# Reshaping a nanobody against a Micromonosporaceae protein

Target, a restriction endonuclease domain-containing protein (possibly just one domain): MTKMQLYAAARIEWYLLVEPDATDPTRITMWLFRLHGDHYVEHATAGPGQALVSAEPFSIDIATESLILKR

Starting nanobody: QVQLQESGGGLVAAGGSLRLSCAASGNISSFVLMGWYRQAPGKERELVASIIGGRGILYADSVKGRFTISRDNAKNTVYLAMASLKPEDTAVYYCAATPRPRGHVIRFDADSIDYWGQGTQVTVSS

The predicted pose of the binder on its target:
């Protein structure tokens, strides 16, 4: 069972997927997913150098580089 | 096992200010999420403010512009400075932390949080 299937069964309405590039982990892509029925749809997305902007589930404005974890 | 200890709650008049502190037993720079949730009587625990990833900061719309989250890595402490307090801010405030990534997914619902403090009461009188 995939994470999306588990989340939908648990009725998790929103989640944020953060994907660092395999060769350069400072280059991050983000997807904000929203539950629609029993599957997820992409509500917003941002690639490297962009910001994830959304009015839902609350006001979100996060630059992708701000999610880089320090060692 | 991470332990979180809140302090700084209390009774304050509307329009007043408080500063909450959350001391952690572990290195807070490794947390994928650390922040504050609150629960008013009869309501679900809700996000107030969080630091996600390295420097990402999120606020609930109801507190944006009035509350400021910050951290001091040397003291392993996260703060919530609350200004312009309103009676609707009355709640138990909980420190929350997720110290390791769950794949590359971030959730904001309370069920996703690994560690909670015991809570500190904030009461704003009219």
């Amino acid at each position: 069972m995939t994470k999306m299937q588990l989340y939908a069964a648990a009725r998790i309405e929103w989640y944020l997927l953060v994907e660092p590039d395999a060769t350069d982990p400072t280059r991050i892509t983000m997807w904000l997913f929203r539950l629609h029925g029993d599957h997820y749809v992409e509500h917003a997305t941002a690639g490297p150098g962009q910001a994830l902007v959304s009015a839902e589930p609350f006001s979100i404005d996060i630059a992708t580089e701000s999610l880089i974890l320090k060692r | 096992q991470v332990q979180l200890q809140e302090s700084g709650g209390g009774l304050v008049a509307a329009g007043g200010s408080l500063r909450l502190s959350c001391a952690a037993s572990g290195n807070i720079s490794s947390f994928v999420l650390m922040g504050w949730y609150r629960q008013a009587p009869g309501k679900e625990r809700e996000l107030v403010a969080s630091i996600i990833g390295g420097r990402g900061i999120l606020y609930a719309d109801s507190v944006k512009g009035r509350f400021t989250i910050s951290r001091d890595n040397a003291k392993n402490t996260v703060y919530l400075a609350m200004a312009s307090l309103k009676p609707e801010d009355t709640a138990v405030y909980y420190c929350a932390a997720t110290p390791r990534p769950r794949g590359h997914v971030i959730r904001f619902d309370a069920d996703s949080i690994d560690y909670w403090g015991q809570g500190t009461q904030v009461t704003v009188s009219s």

The site includes two target strand segments, W14–P20 and S59–I62, helical residues K3, Y7, E65 and S66, and loop residues I12, F58 and L67–K70. The nanobody's CDR2 loop lies against target F58–I68, while CDR3 hydrogen-bonds to the backbone at target L16 and V18 and packs against nearby side chains.

All structures and binding changes here are a computer model's predictions, not measurements. Numbering runs sequentially along each chain, without an antibody scheme. Mutations are always in the nanobody, and each mutant is compared with the parent sequence, the best design so far.

## Mutant 1

Q: What does S29Y + G53L + V105A, one mutation in each CDR, do?

A: The model finds binding much less likely and cannot place the nanobody reliably. Alanine shortens a side chain that rested on target Y7 and Y15, while leucine adds bulk near target S66, L67 and L69. Either could hurt, and S29Y cannot be excluded.

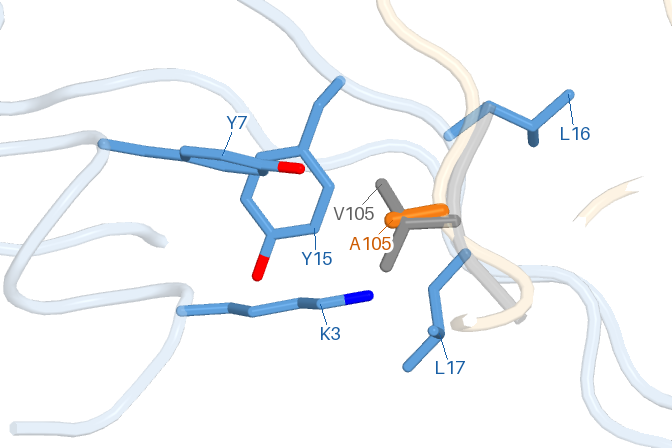
V105A near target Y7 and Y15, with the old side chain gray, the new one orange and target residues blue. In every panel, a dashed line is a polar contact in that particular model; the discussion ignores those that don't recur across predictions.

## Mutant 2

Q: How does S29R + I106K, adding positive charges to CDR1 and CDR3, fare?

A: Predicted binding becomes far less likely, with no dependable pose. S29 had no lasting contact, but I106 lay against target L16 and V18. A charge among those nonpolar side chains is the likelier problem.

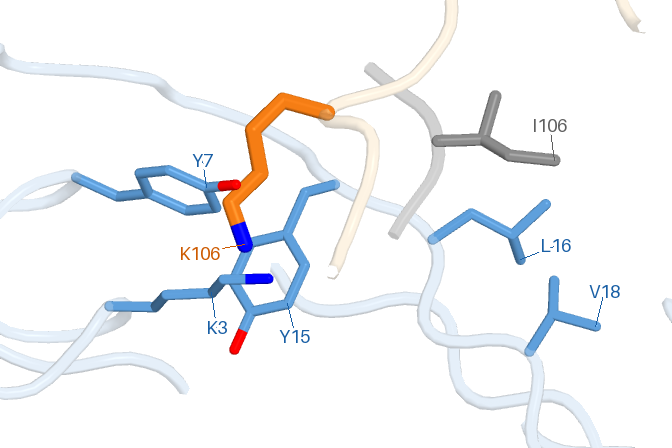
I106K, laid onto the earlier design's pose, near target L16 and V18.

## Mutant 3

Q: What about I106W alone?

A: This mutant is much less likely to bind, by the model, and its placement is uncertain. Tryptophan is hydrophobic but much larger than isoleucine, so the space by target L16 and V18 probably limits size too.

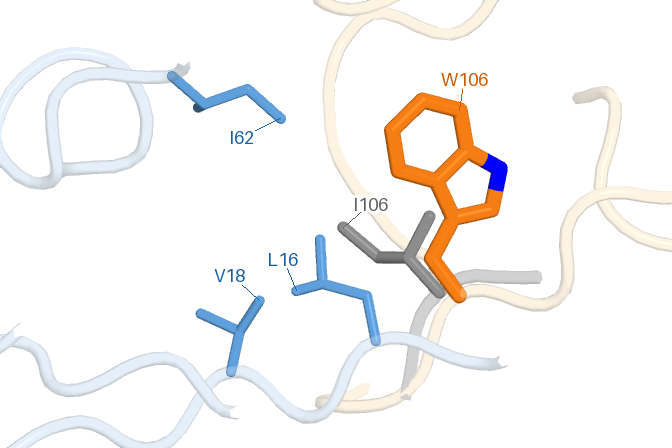
I106W near target L16, V18 and I62.

## Mutant 4

Q: What follows from G54R + R55S in CDR2?

A: The model rates it more likely to bind, and it becomes the parent sequence. R54 keeps the backbone hydrogen bond to target S66 and packs against it, but loses the bond to target I68. S55 also hydrogen-bonds to that serine. Nanobody I57 and Y59 gain backbone bonds to target D61 and S59, suggesting the pair improves strand pairing.

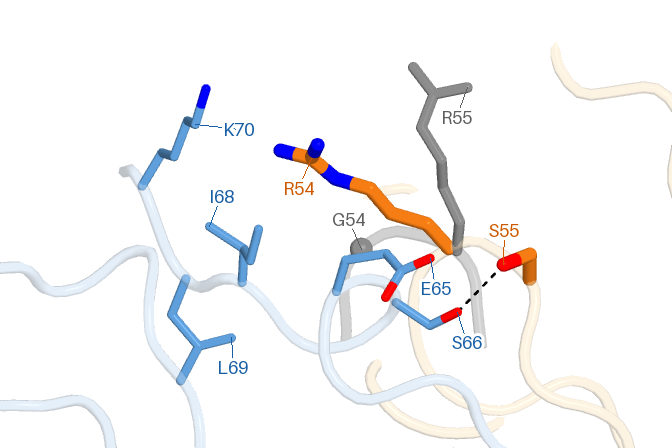
G54R + R55S near target E65, S66 and I68.

## Mutant 5

Q: How does I57T + H104Q, in CDR2 and CDR3, compare?

A: Binding is predicted to be more likely, so both mutations carry forward. The backbone bonds to target D61 and V18 survive. Position 104 moves its packing from target P20 to E19, a reasonable neighbor for a polar amide, while nanobody L58 loses target I62. Neither mutation can be credited alone.

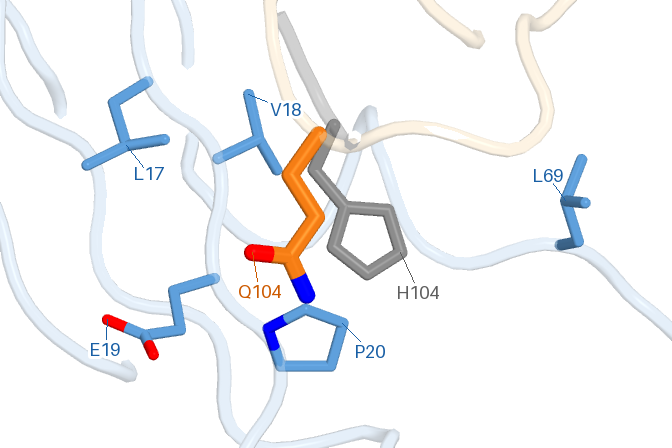
H104Q near target V18, E19 and P20.

## Mutant 6

Q: What does L58V + D109E, shortening one side chain and lengthening another, do?

A: The predicted chance of binding stays about level, and the parent sequence stands. V58 still packs on target F58 and I60, while E109 only grazes target I12 and W14. Nanobody G56 and G103 gain hydrogen bonds, but F108 loses target L16.

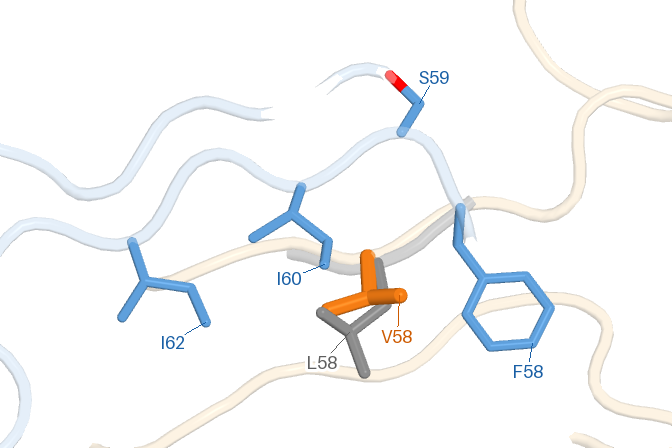
L58V near target F58 and I60.

## Mutant 7

Q: And V32I + D109E, in CDR1 and CDR3?

A: By the model, this mutant is less likely to bind. V32 only brushed target L67, whereas I32 packs against target L69, and E109 stays peripheral. The contacts do not explain the decline, though D109E's tolerance in mutant 6 points toward V32I.

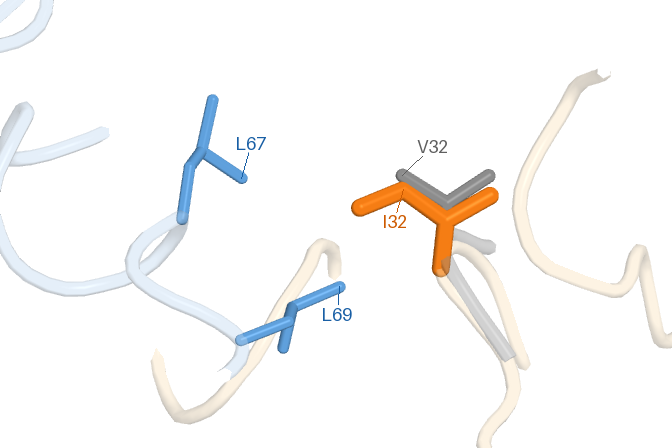
V32I near target L67 and L69.

## Mutant 8

Q: How does V32T + R107Y, in the same two loops, fare?

A: The modelled likelihood of binding drops sharply. T32 has no lasting contact. R107 lay against target Y7 and I12; tyrosine keeps I12 but trades Y7 for Y15. Arginine's long, flexible chain may suit this surface better, though T32 could share the blame.

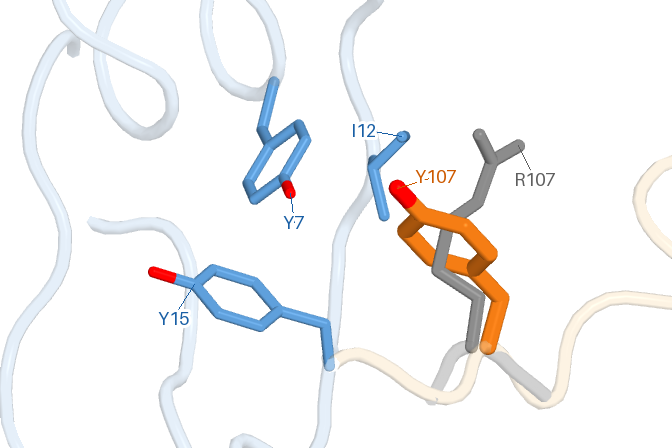
R107Y near target Y7, I12 and Y15.

## Mutant 9

Q: What does S29D do in CDR1?

A: The model sees essentially no change, and the mutation is not kept. Neither serine nor aspartate holds a contact with the target, which probably explains the tolerance.

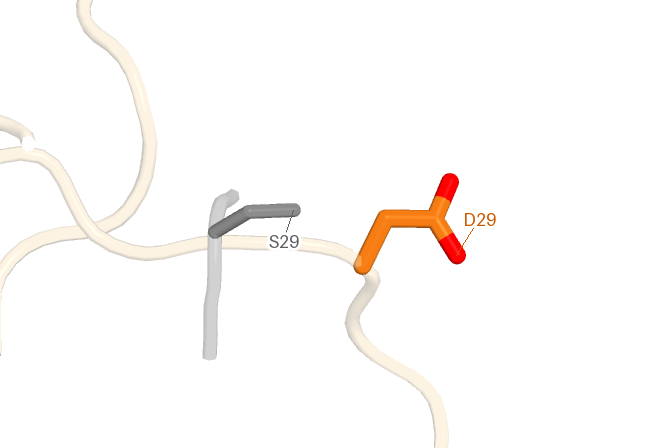
S29D, with the old binder laid onto the new pose and no target residue close enough to draw.

## Mutant 10

Q: What about L58V alone?

A: It is about as likely to bind as the parent sequence, by the model, and is set aside. Valine still covers target F58 and I60, so the smaller hydrophobic residue appears sufficient. A new hydrogen bond from nanobody G56 to target S66 brings no clear benefit.

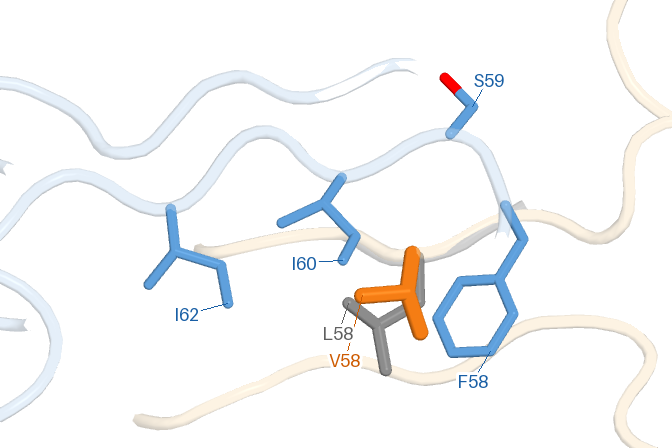
L58V near target F58 and I60.

## Mutant 11

Q: What follows from R100K + F108Y in CDR3?

A: The model makes binding far less likely and finds no trustworthy arrangement. R100 packed on target L69, and F108 on target L16 and F58. Tyrosine's hydroxyl may be unwelcome in that nonpolar patch, but lysine's effect is not isolated.

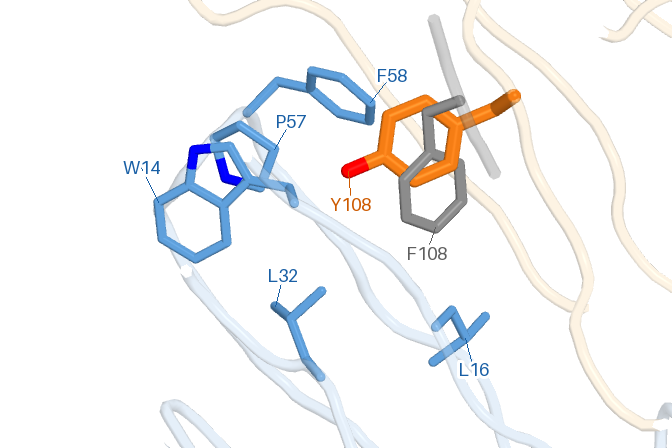
F108Y near target L16 and F58.

## Mutant 12

Q: How does Q104R + D109V, also in CDR3, compare?

A: Binding is much less likely in the prediction. R104 forms a salt bridge with target E19, but V109 loses aspartate's light touch on target I12, and nanobody R107 loses target Y7. Removing the acid may unsettle the loop; an attractive salt bridge does not guarantee a better design.

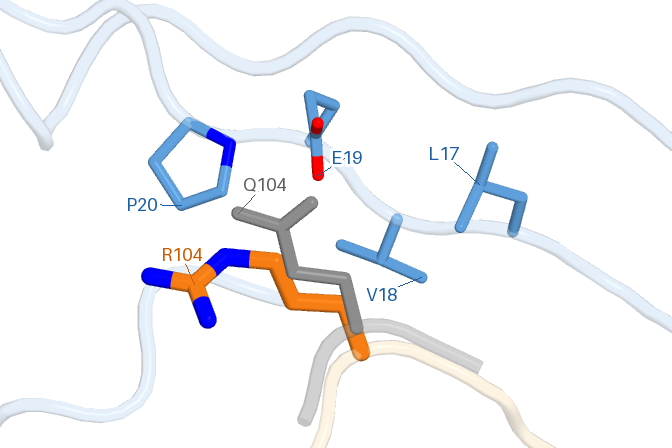
Q104R near target V18 and E19.

## Mutant 13

Q: What does L58V + T98I + D109E, spanning CDR2 and CDR3, do?

A: This mutant is far less likely to bind, by the model, and has no reliable pose. The other two mutations were tolerated together in mutant 6, implicating T98I. T98 had no lasting target contact, so isoleucine may disturb the base of CDR3.

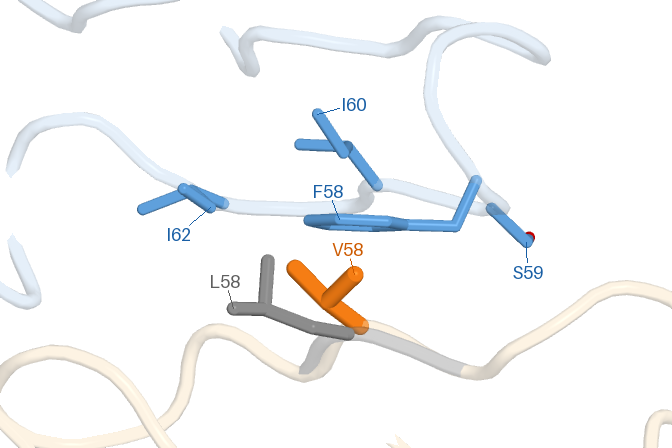
L58V, laid onto the earlier design's pose, near target F58 and I60.

## Mutant 14

Q: And S29D + V32I + D109E?

A: The predicted chance of binding falls steeply. D29 stays clear of the target, I32 skims target L67, and E109 now packs on target I12. These contacts do not explain the loss, but every mutant altering V32 so far has declined.

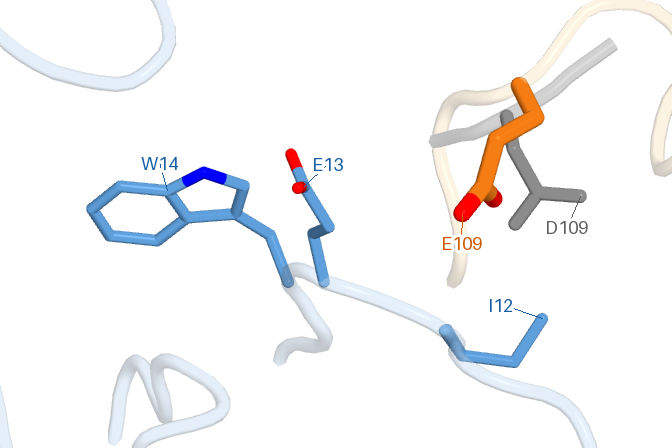
D109E near target I12, E13 and W14.

## Mutant 15

Q: How does T57E + R100H, in CDR2 and CDR3, fare?

A: The model judges binding less likely. E57 keeps the backbone bond to target D61, and H100 still packs on target L69. Placing one acid near another may be unfavorable, though the histidine could also be responsible.

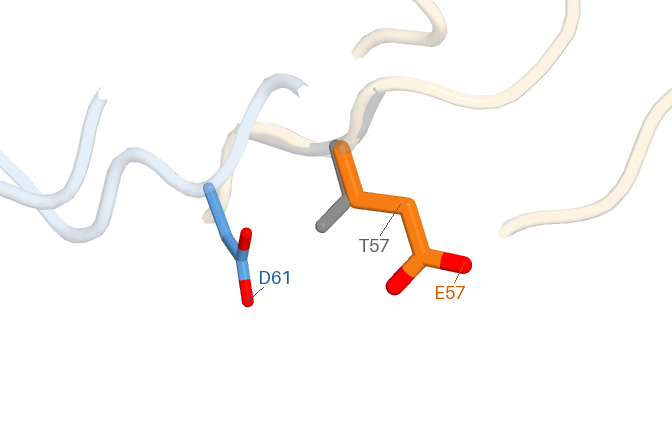
T57E near target D61.

## Mutant 16

Q: What does P99Q do in CDR3?

A: It is more likely to bind, by the model, and becomes the parent sequence. Neither residue keeps a target contact, so the effect is presumably indirect. Removing proline's backbone constraint may let the loop settle better.

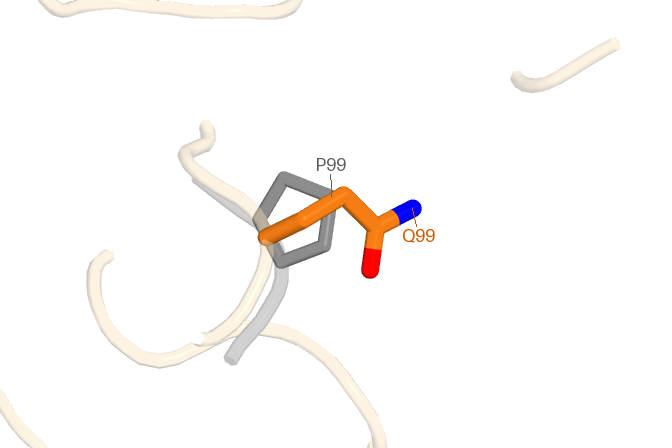
P99Q, with no target residue close enough to draw.

## Mutant 17

Q: What follows from L58I + F108R, in CDR2 and CDR3?

A: Modelled binding becomes much less likely, and the pose is unresolved. L58I is conservative, and valine was tolerated there. Arginine is the stronger suspect, since it brings charge to the hydrophobic patch at target L16 and F58.

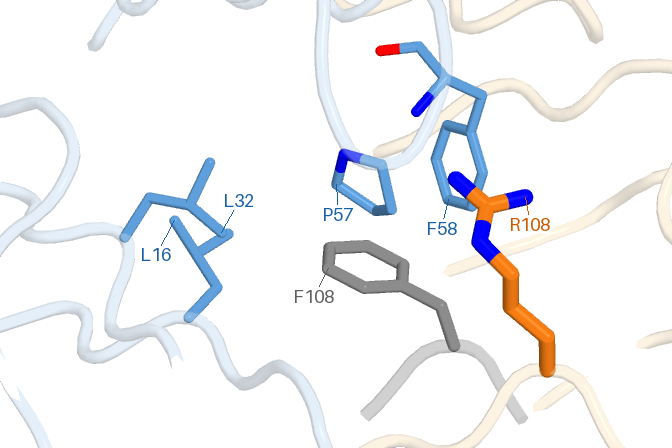
F108R, laid onto the earlier design's pose, near target L16 and F58.

## Mutant 18

Q: How does R100Y + Q104R + F108L, all in CDR3, compare?

A: The model finds it more likely to bind, and all three mutations are kept. Y100 gives up arginine's hydrogen bond to target L67 but packs on target L69 and K70. R104 forms a salt bridge with target E19 and packs on target P20 and L69. L108 keeps target L16 while losing F58. Credit cannot be divided, but R104's presence here makes D109V the likelier culprit in mutant 12.

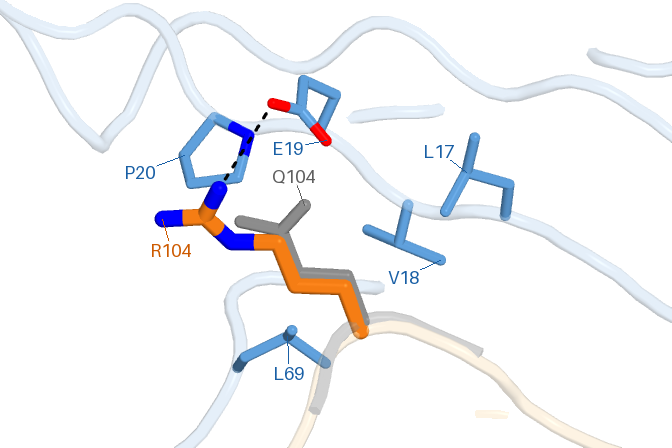
Q104R near target E19, P20 and L69.

## What this target wants

The best design is mutant 18, carrying G54R + R55S + I57T + P99Q + R100Y + H104R + F108L relative to the start. By the model, it is far more likely to bind than the starting nanobody, and its interface is predicted with confidence.

Final nanobody: QVQLQESGGGLVAAGGSLRLSCAASGNISSFVLMGWYRQAPGKERELVASIIGRSGTLYADSVKGRFTISRDNAKNTVYLAMASLKPEDTAVYYCAATQYPRGRVIRLDADSIDYWGQGTQVTVSS

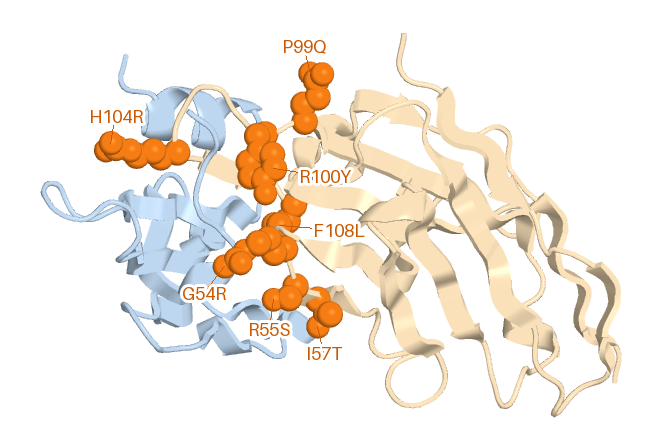
The final complex, with the target pale blue, the nanobody pale orange and side chains that differ from the start as orange spheres.

The predictions favor backbone pairing along two target strands: nanobody T57 and Y59 with target D61 and S59, and nanobody R104 and I106 with target V18 and L16. Nanobody R54 adds a backbone bond to target S66.

Around these bonds, they favor hydrophobic side chains: L47 on target F58, I52 on target I62 and L67, leucine or valine at 58, V105 on target Y7 and Y15, isoleucine at 106, and leucine or phenylalanine at 108. In the best design, R104 complements target E19, R107 lies on target Y7 and I12, and Y100 covers target L69 and K70. Glutamine is preferred to proline at 99.

The clearest thing to avoid is tryptophan's bulk at 106. Evidence from combined mutations also argues against charge at 106, polar groups at 108, replacing V32 or T98, and removing the acid at 109.